# Shaping an antibody against a response regulator receiver

The target is a response regulator receiver protein from Cytophagales: MDSNESLSIFIVDDDLFCQNLYEQFIRNLGYTNITLFSDGQECLNRLTDQPDVILLDYRMEPLDGLDVLRKIKRFNPDIYLVVISGQDDLQVAVDALKYGAFDYIIKGQNDFEKIESVLKKIQNVMALLQQRPRGRWQKLLTMLGAI

The starting binder is an antibody Fv: VH: DVQLQESGPSLVKPSQTLSLTCSVTGDSIKNNYVSWIRKFPGNRLEYMGYVINEKVYNYNPSLKSRISITRDTSKNQYYLDLNSVTTEDTATYYCANIYFNYWGQGTLVTVSA VL: DIVLTQSPATLSVTPGNSVSLSCRASQSIRNNLHWYQQKSHESPRLLIKAASTLESGIPSRFSGSGSGTDFTLSINSVETEDFGMYFCQQTFTGNLTFGGGTKLEIK

Modelled complex:
Amino acid sequence: MDSNESLSIFIVDDDLFCQNLYEQFIRNLGYTNITLFSDGQECLNRLTDQPDVILLDYRMEPLDGLDVLRKIKRFNPDIYLVVISGQDDLQVAVDALKYGAFDYIIKGQNDFEKIESVLKKIQNVMALLQQRPRGRWQKLLTMLGAI
Amino acid sequence: DVQLQESGPSLVKPSQTLSLTCSVTGDSIKNNYVSWIRKFPGNRLEYMGYVINEKVYNYNPSLKSRISITRDTSKNQYYLDLNSVTTEDTATYYCANIYFNYWGQGTLVTVSA
Amino acid sequence: DIVLTQSPATLSVTPGNSVSLSCRASQSIRNNLHWYQQKSHESPRLLIKAASTLESGIPSRFSGSGSGTDFTLSINSVETEDFGMYFCQQTFTGNLTFGGGTKLEIK
């Protein structure tokens, strides 16, 4: 019963009250591989840990969440990046999705249900991708000595 | 519209347990997480703690030995228990949602003999 | 704990004039500062979140600014319904704290 332990989640929010709230909620859902950052640059320095999911607060200092988002997607576009914002602003949502966010969640608007839902969606997508080995034809060609 | 309302005794004797209820109406119970805050005479506000569910909660360290915050989802109610009260616990007690944009009306609790 | 110091303790103003209220944090809290209004016999009302973001339904004469340790709530052209207490609150640490408040009263 360790399937949820394999999903590596970064939570990036310099509001520690909110950060602790999300961590406790996500742990209660059964996810155990959680790393917290109160600093966007520290998160960027740890991307080599290859997190599966980043929950990213949109407004942070000194780097705002949009700058951090762009840098994350440049480093590894396969990271599932979920932007969480205290702003109910359509342009913020559009910009986040335009720059490759997997989802956008507004604090206080069903955000706990949406966090649960998005983590389940990501976990399901990753499970499906693991059933489709990308290197299967390369493996076969290697075994047959063609390459 | 979410509405929160505090209820409980207005007078509690020293050394007893202060017990308050926060009732939530007007919205889905999934979105009705509660923090407790109190306001002392002299207008000082103090965060007391929050509860998300039975397992996920956070308490002000200064109250950690005396406080318990719980909920009953079937009644859509949240509970504050504060043990071993003194006259210094006299305050107006509020419940609010976790983002502090919805507050109850507050209830004054006086601790005296 | 992070101490929030509000000044002045009392501010007297004639309606129509503009005012600024100060909140200073004992250490940097970046932009994790929120402003509340509390009128007599009412509950606190969230005005500004994250230093500068106006809460939905709050009149645009309210604005917030600052980051780090120094924060300001500004009320442009004070109206009679604006009199009351104003509190700042920080969420930078897991133990939330409030400022001591500023009373805005009619001159």

The target site combines a hydrophobic helical surface (F17, L21, F25, F112) with polar loops carrying D14, D15, R59 and E61. Binder residues are marked heavy or light, and all others belong to the target. Numbering is sequential along each chain. Every structure and binding outcome here is a computed estimate, not a measurement.

Each variant is compared with the parent, the best design so far, which stays unchanged unless edits are kept.

## The CDR3 loops and their neighbours

Heavy Y99 hydrogen-bonds to Y22 and D111 and rests against K107 and G108. Is binding lower or higher after heavy Y99D?

Prediction: Much lower. No reliable pose emerges. Aspartate probably cannot span the ring's contacts, and it brings negative charge toward D111.

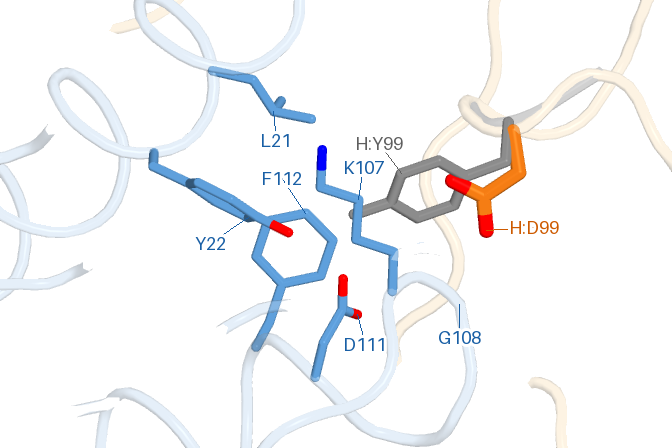
Heavy Y99D overlaid on the parent's pose, with the old side chain gray, the new one orange, and target residues including Y22 and D111 blue. Only one of the repeated predictions is pictured each time, with dashes for its possible hydrogen bonds; the text counts only contacts that most of the models share.

Light T91 hydrogen-bonds to D15, and its backbone bonds to those of L16 and F17. Does light T91F tighten or loosen the modelled complex?

Prediction: It loosens it greatly, leaving no dependable pose. A ring probably cannot fit where the backbones approach so closely.

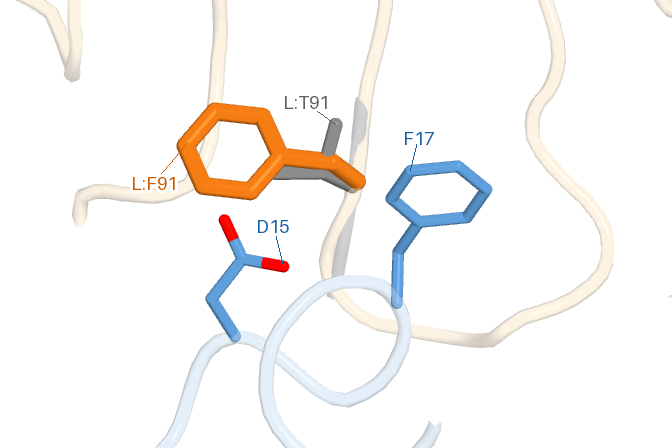
Light T91F overlaid on the parent's pose, beside D15 and F17.

Heavy I98 contacts F17, L21 and F112, light T91 bonds to D15, and light T93 grazes L16 and F17. True or false: heavy I98Y with light T91S/T93E would boost affinity.

Prediction: False; affinity falls sharply. The binder cannot be placed confidently. Tyrosine may crowd the hydrophobic patch, but no edit can be blamed alone.

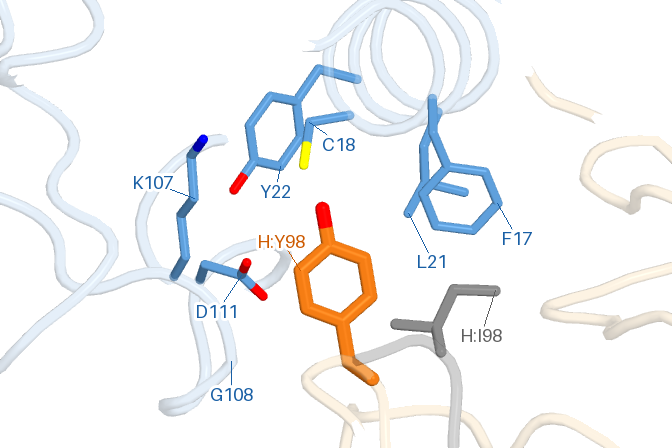
Heavy I98Y with F17, L21 and Y22.

Light N32 bonds to the D14 backbone and touches D15. Heavy K30 only brushes E113, as light F92 does D14 and L16. Assume heavy K30L and light N32H/F92N are introduced. Does binding drop?

Prediction: Yes, steeply, with no credible pose. Disturbing the light N32 bond is one possible cause among three edits.

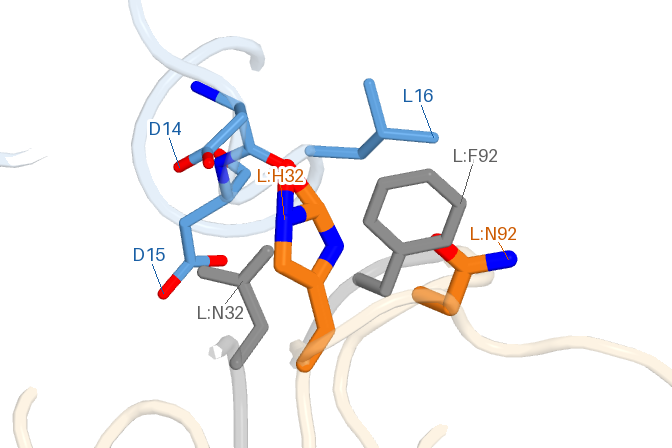
Light N32H/F92N with D14, D15 and L16.

## The light-chain rim near D14

Light F92 makes only glancing contact with D14 and L16. Would light F92G make the binder better?

Prediction: Probably, yes, and the edit is kept. Glycine still skims L16, while neighbouring light T91 gains contact with F17. Removing a little-used ring may let the loop settle closer.

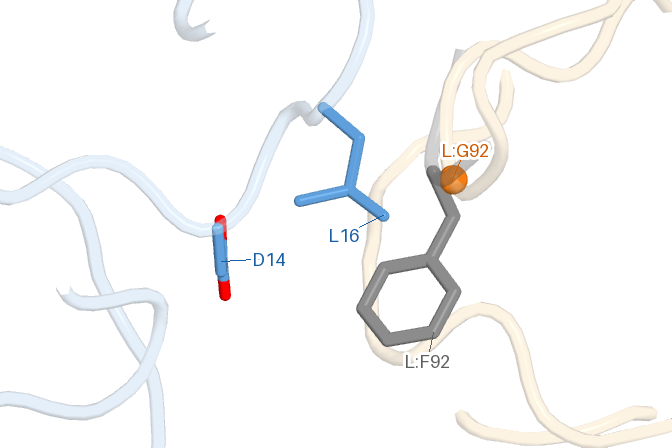
Light F92G with D14 and L16.

Light R30 forms salt bridges with D14 and D39 and bonds to the S38 backbone. Is binding lower or higher after light R30S?

Prediction: Higher, so this becomes the parent. Serine simply hydrogen-bonds to D14. The contacts do not explain the gain, though immobilising a long, flexible arginine can be costly.

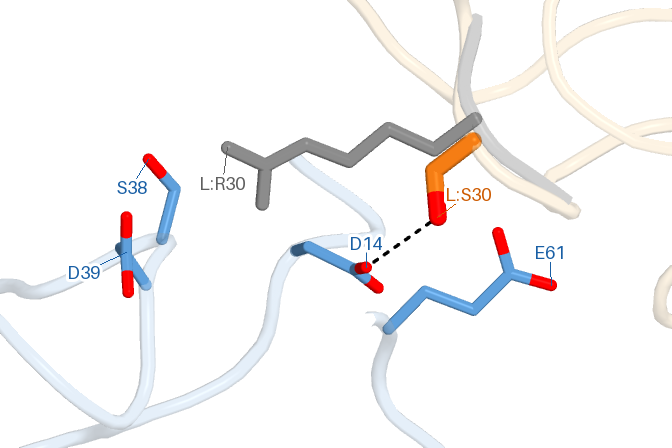
Light R30S with D14, S38 and D39.

## Around F17 and the helical face

Heavy F100 lies against F17. Does heavy F100Y tighten or loosen the modelled complex?

Prediction: It loosens it greatly. The binder adopts a different pose, with the tyrosine bonding to the G108 backbone. The added hydroxyl may be poorly tolerated in the nonpolar space beside F17.

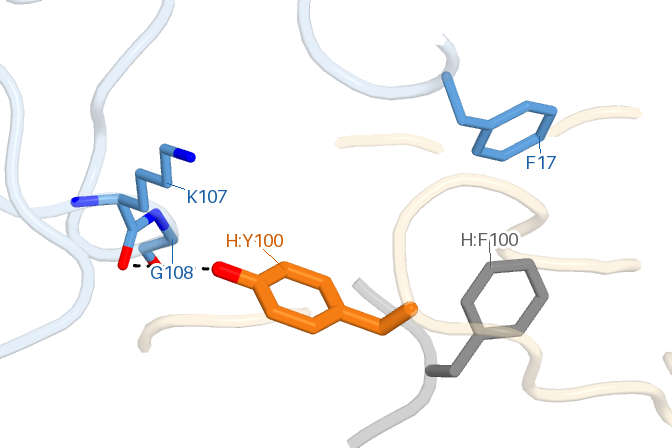
Heavy F100Y with F17, K107 and G108.

Heavy Y33 contacts F25 and F112, heavy S35 grazes F17, and heavy N53 hydrogen-bonds to N28. True or false: heavy Y33F/S35Y/N53Y would boost affinity.

Prediction: False; affinity falls sharply, and the pose is uncertain. Two extra rings may overfill the interface, although their effects cannot be separated.

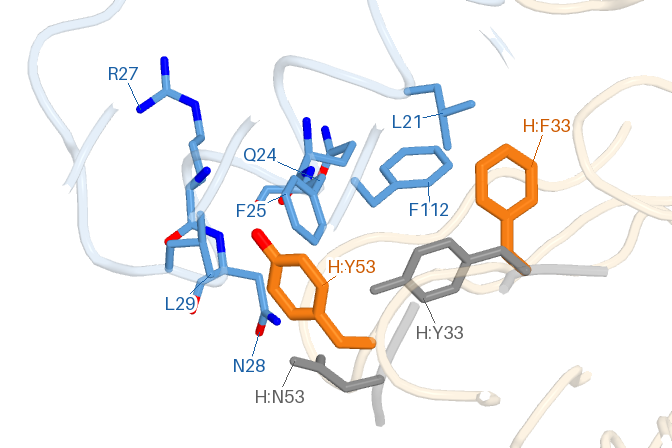
Heavy Y33F/N53Y overlaid on the parent's pose, near F25, N28 and F112.

Light T91 now rests on F17 as well as bonding to D15 and the target backbone. Assume light T91N is introduced. Does binding drop?

Prediction: Yes, steeply. Asparagine still touches F17, but the hydrogen bonds vanish and the pose shifts. Polarity alone seems insufficient without threonine's shape.

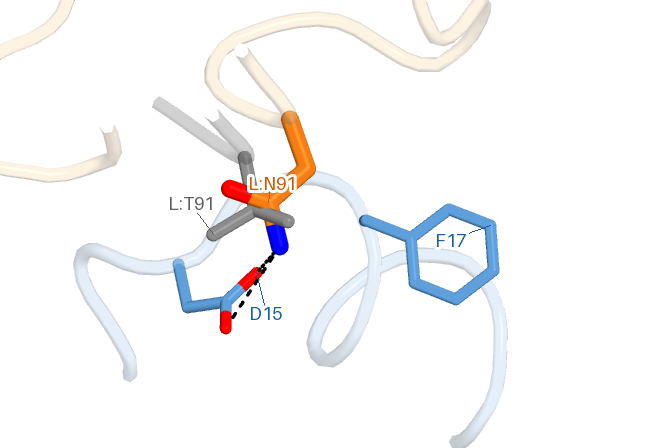
Light T91N with D15 and F17.

Heavy I98 contacts F17, L21 and F112, light N31 skims D14 and R59, and light K49 bonds to the G86 backbone. Would heavy I98L with light N31E/K49S make the binder better?

Prediction: Probably not; it looks far worse. Leucine misses F17, serine loses G86, and glutamate merely brushes R59. Either lost contact could matter, as could added negative charge near the acidic loops.

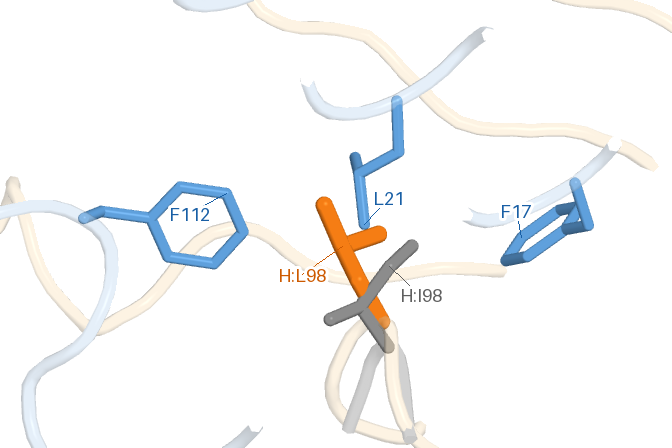
Heavy I98L with F17, L21 and F112.

Heavy Y33 sits against F25 and F112. Light N31 scarcely reaches D14 and R59, and light G94 grazes L16 and N20. Is binding lower or higher after heavy Y33F with light N31S/G94V?

Prediction: Higher, and all three edits are kept. Phenylalanine retains both aromatic partners, serine hydrogen-bonds to E61, and valine meets N20. The firmer edge contacts plausibly help, but no edit is isolated.

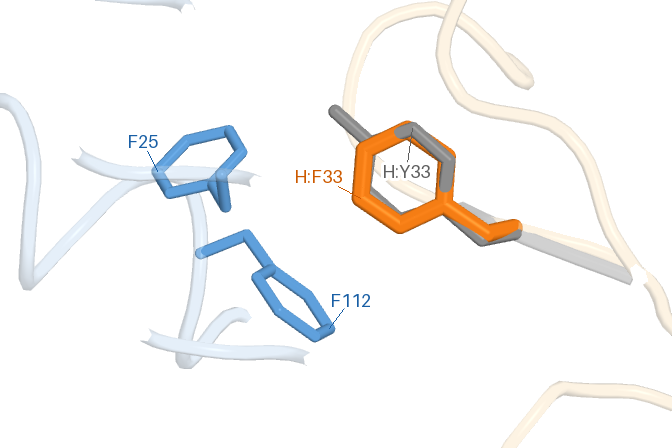
Heavy Y33F with F25 and F112.

## The acidic loop and L16

Light N32 bonds to both the side chain and backbone of D14 and touches D15. Does light N32K tighten or loosen the modelled complex?

Prediction: It loosens it. Lysine forms a salt bridge with D14, but asparagine's hydrogen bonds disappear, as does the bond from light S31 to E61. Precise fit apparently outweighs opposite charge.

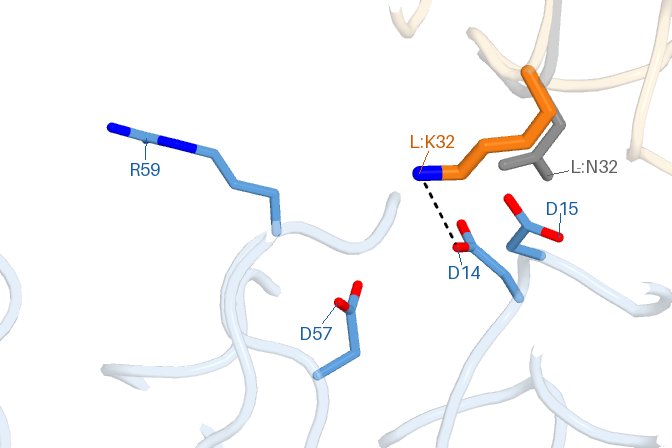
Light N32K with D14, D15, D57 and R59.

Light G92 just brushes L16. True or false: light G92Y would boost affinity.

Prediction: False; affinity falls sharply. Tyrosine hardly engages D14 or L16, while light N32 loses a bond to D14 and light T53 loses its bond to R59. As with phenylalanine, bulk here seems to hinder neighbouring contacts.

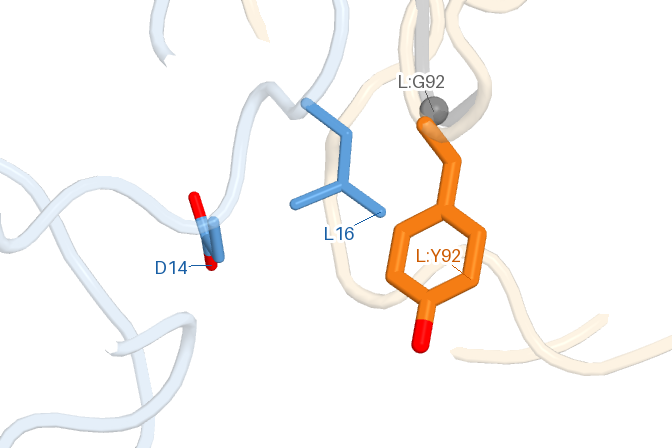
Light G92Y with D14 and L16.

## Across the site, from D14 to N28

Heavy Y50 lies against F17 and L21. Assume heavy Y50Q is introduced. Does binding drop?

Prediction: Yes. Glutamine reaches both residues, but nearby packing rearranges and heavy I98 loses F17. A broad ring probably covers this hydrophobic surface better than a flexible amide.

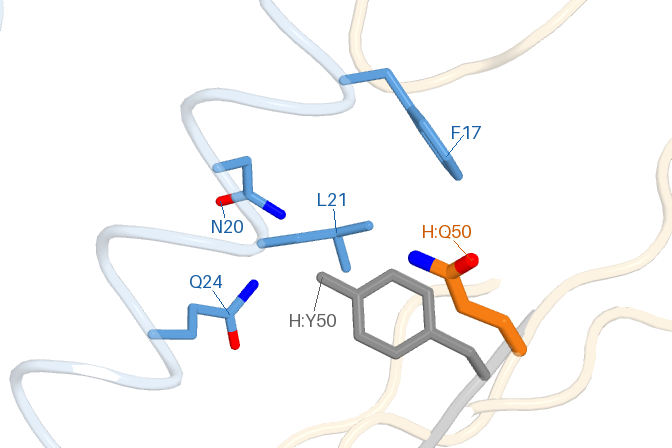
Heavy Y50Q with F17, L21 and Q24.

Light N32 holds D14 through hydrogen bonds, with D15 alongside. Would light N32D make the binder better?

Prediction: Probably not; it looks far worse. Aspartate has a similar shape but lacks the hydrogen-bond donor, and its charge sits close to D14 and D15, which likely repel it.

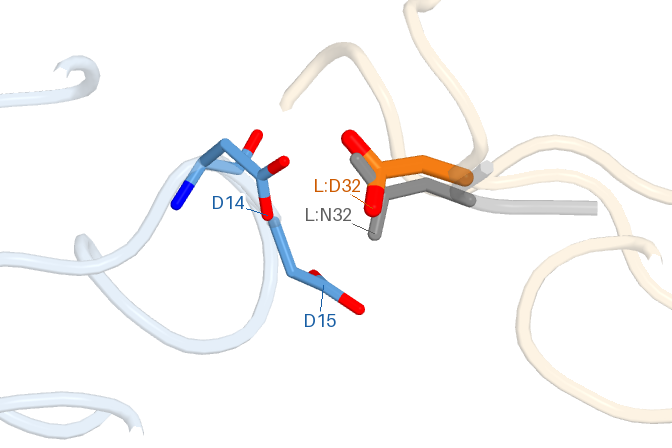
Light N32D with D14 and D15.

Heavy N31 touches F25 and E113 and bonds to E116. Light T91 bonds along D15 to F17, and light T93 skims L16 and F17. Is binding lower or higher after heavy N31P with light T91I/T93S?

Prediction: Much lower, without a trustworthy pose. Losing the light T91 hydroxyl is a plausible cause, though proline could also distort the heavy-chain loop.

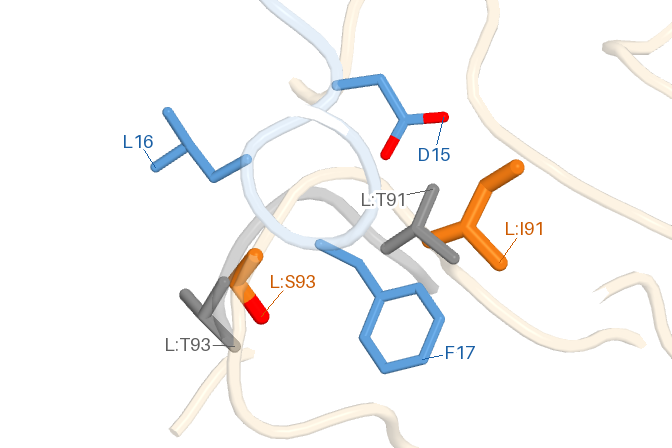
Light T91I/T93S with D15, L16 and F17.

Heavy I52 contacts Q24, F25 and N28, heavy I98 contacts F17, L21 and F112, and light T93 grazes L16 and F17. Does heavy I52F/I98V with light T93S tighten or loosen the modelled complex?

Prediction: It tightens it, and the edits are kept. Phenylalanine retains only F25, valine only L21, and serine stays peripheral. Meanwhile, heavy F33 gains L21 and heavy Y50 hydrogen-bonds to Q24. The surfaces may nest better overall, with credit going to the combination.

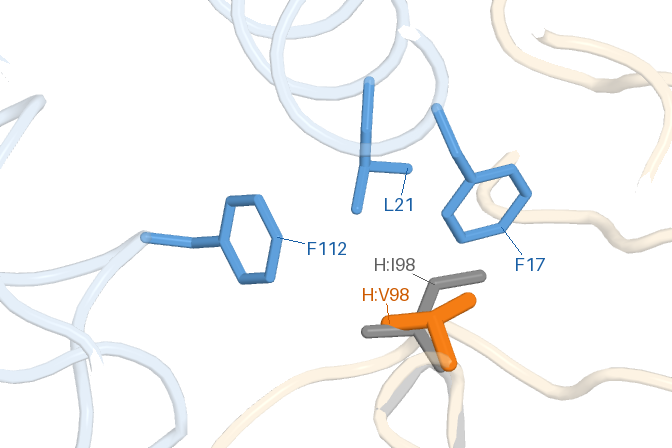
Heavy I98V with F17, L21 and F112.

## The whole interface

The best design carries heavy Y33F/I52F/I98V and light R30S/N31S/F92G/T93S/G94V. Its interface is confidently modelled, and it is predicted to bind far better than the starting binder.

Its sequence is: VH: DVQLQESGPSLVKPSQTLSLTCSVTGDSIKNNFVSWIRKFPGNRLEYMGYVFNEKVYNYNPSLKSRISITRDTSKNQYYLDLNSVTTEDTATYYCANVYFNYWGQGTLVTVSA VL: DIVLTQSPATLSVTPGNSVSLSCRASQSISSNLHWYQQKSHESPRLLIKAASTLESGIPSRFSGSGSGTDFTLSINSVETEDFGMYFCQQTGSVNLTFGGGTKLEIK

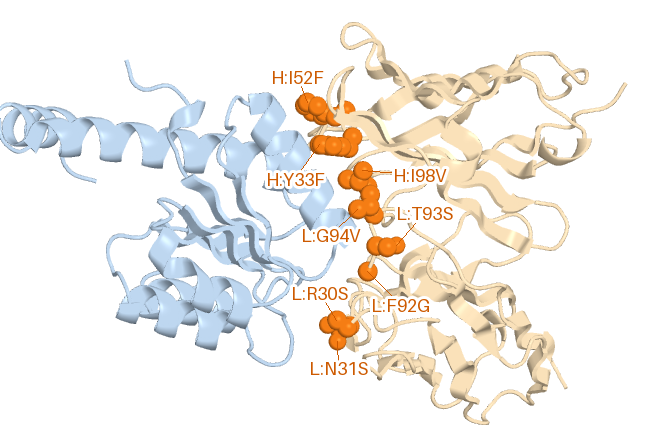
The final complex, with the target pale blue, the binder pale orange and the changed side chains as orange spheres.

On the helical face, the predictions favor hydrophobic cover: heavy Y47, Y50 and F100 and light L96 around F17, with heavy F33, F52 and V98 across L21, F25 and F112. Heavy Y99 adds a ring and hydrogen bonds to Y22 and D111.

At the acidic loops, they favor compact, neutral hydrogen-bonding side chains, especially light T91 and N32, supported by serines at light 30 and 31. Glycine is the best residue tried at light 92.

They disfavor rings at light 91 or 92, either charge at light 32, aspartate at heavy 99, glutamine at heavy 50 and an added hydroxyl at heavy 100. Even beside the target's acidic residues, a well-placed neutral group is predicted to serve better than a long, positively charged one.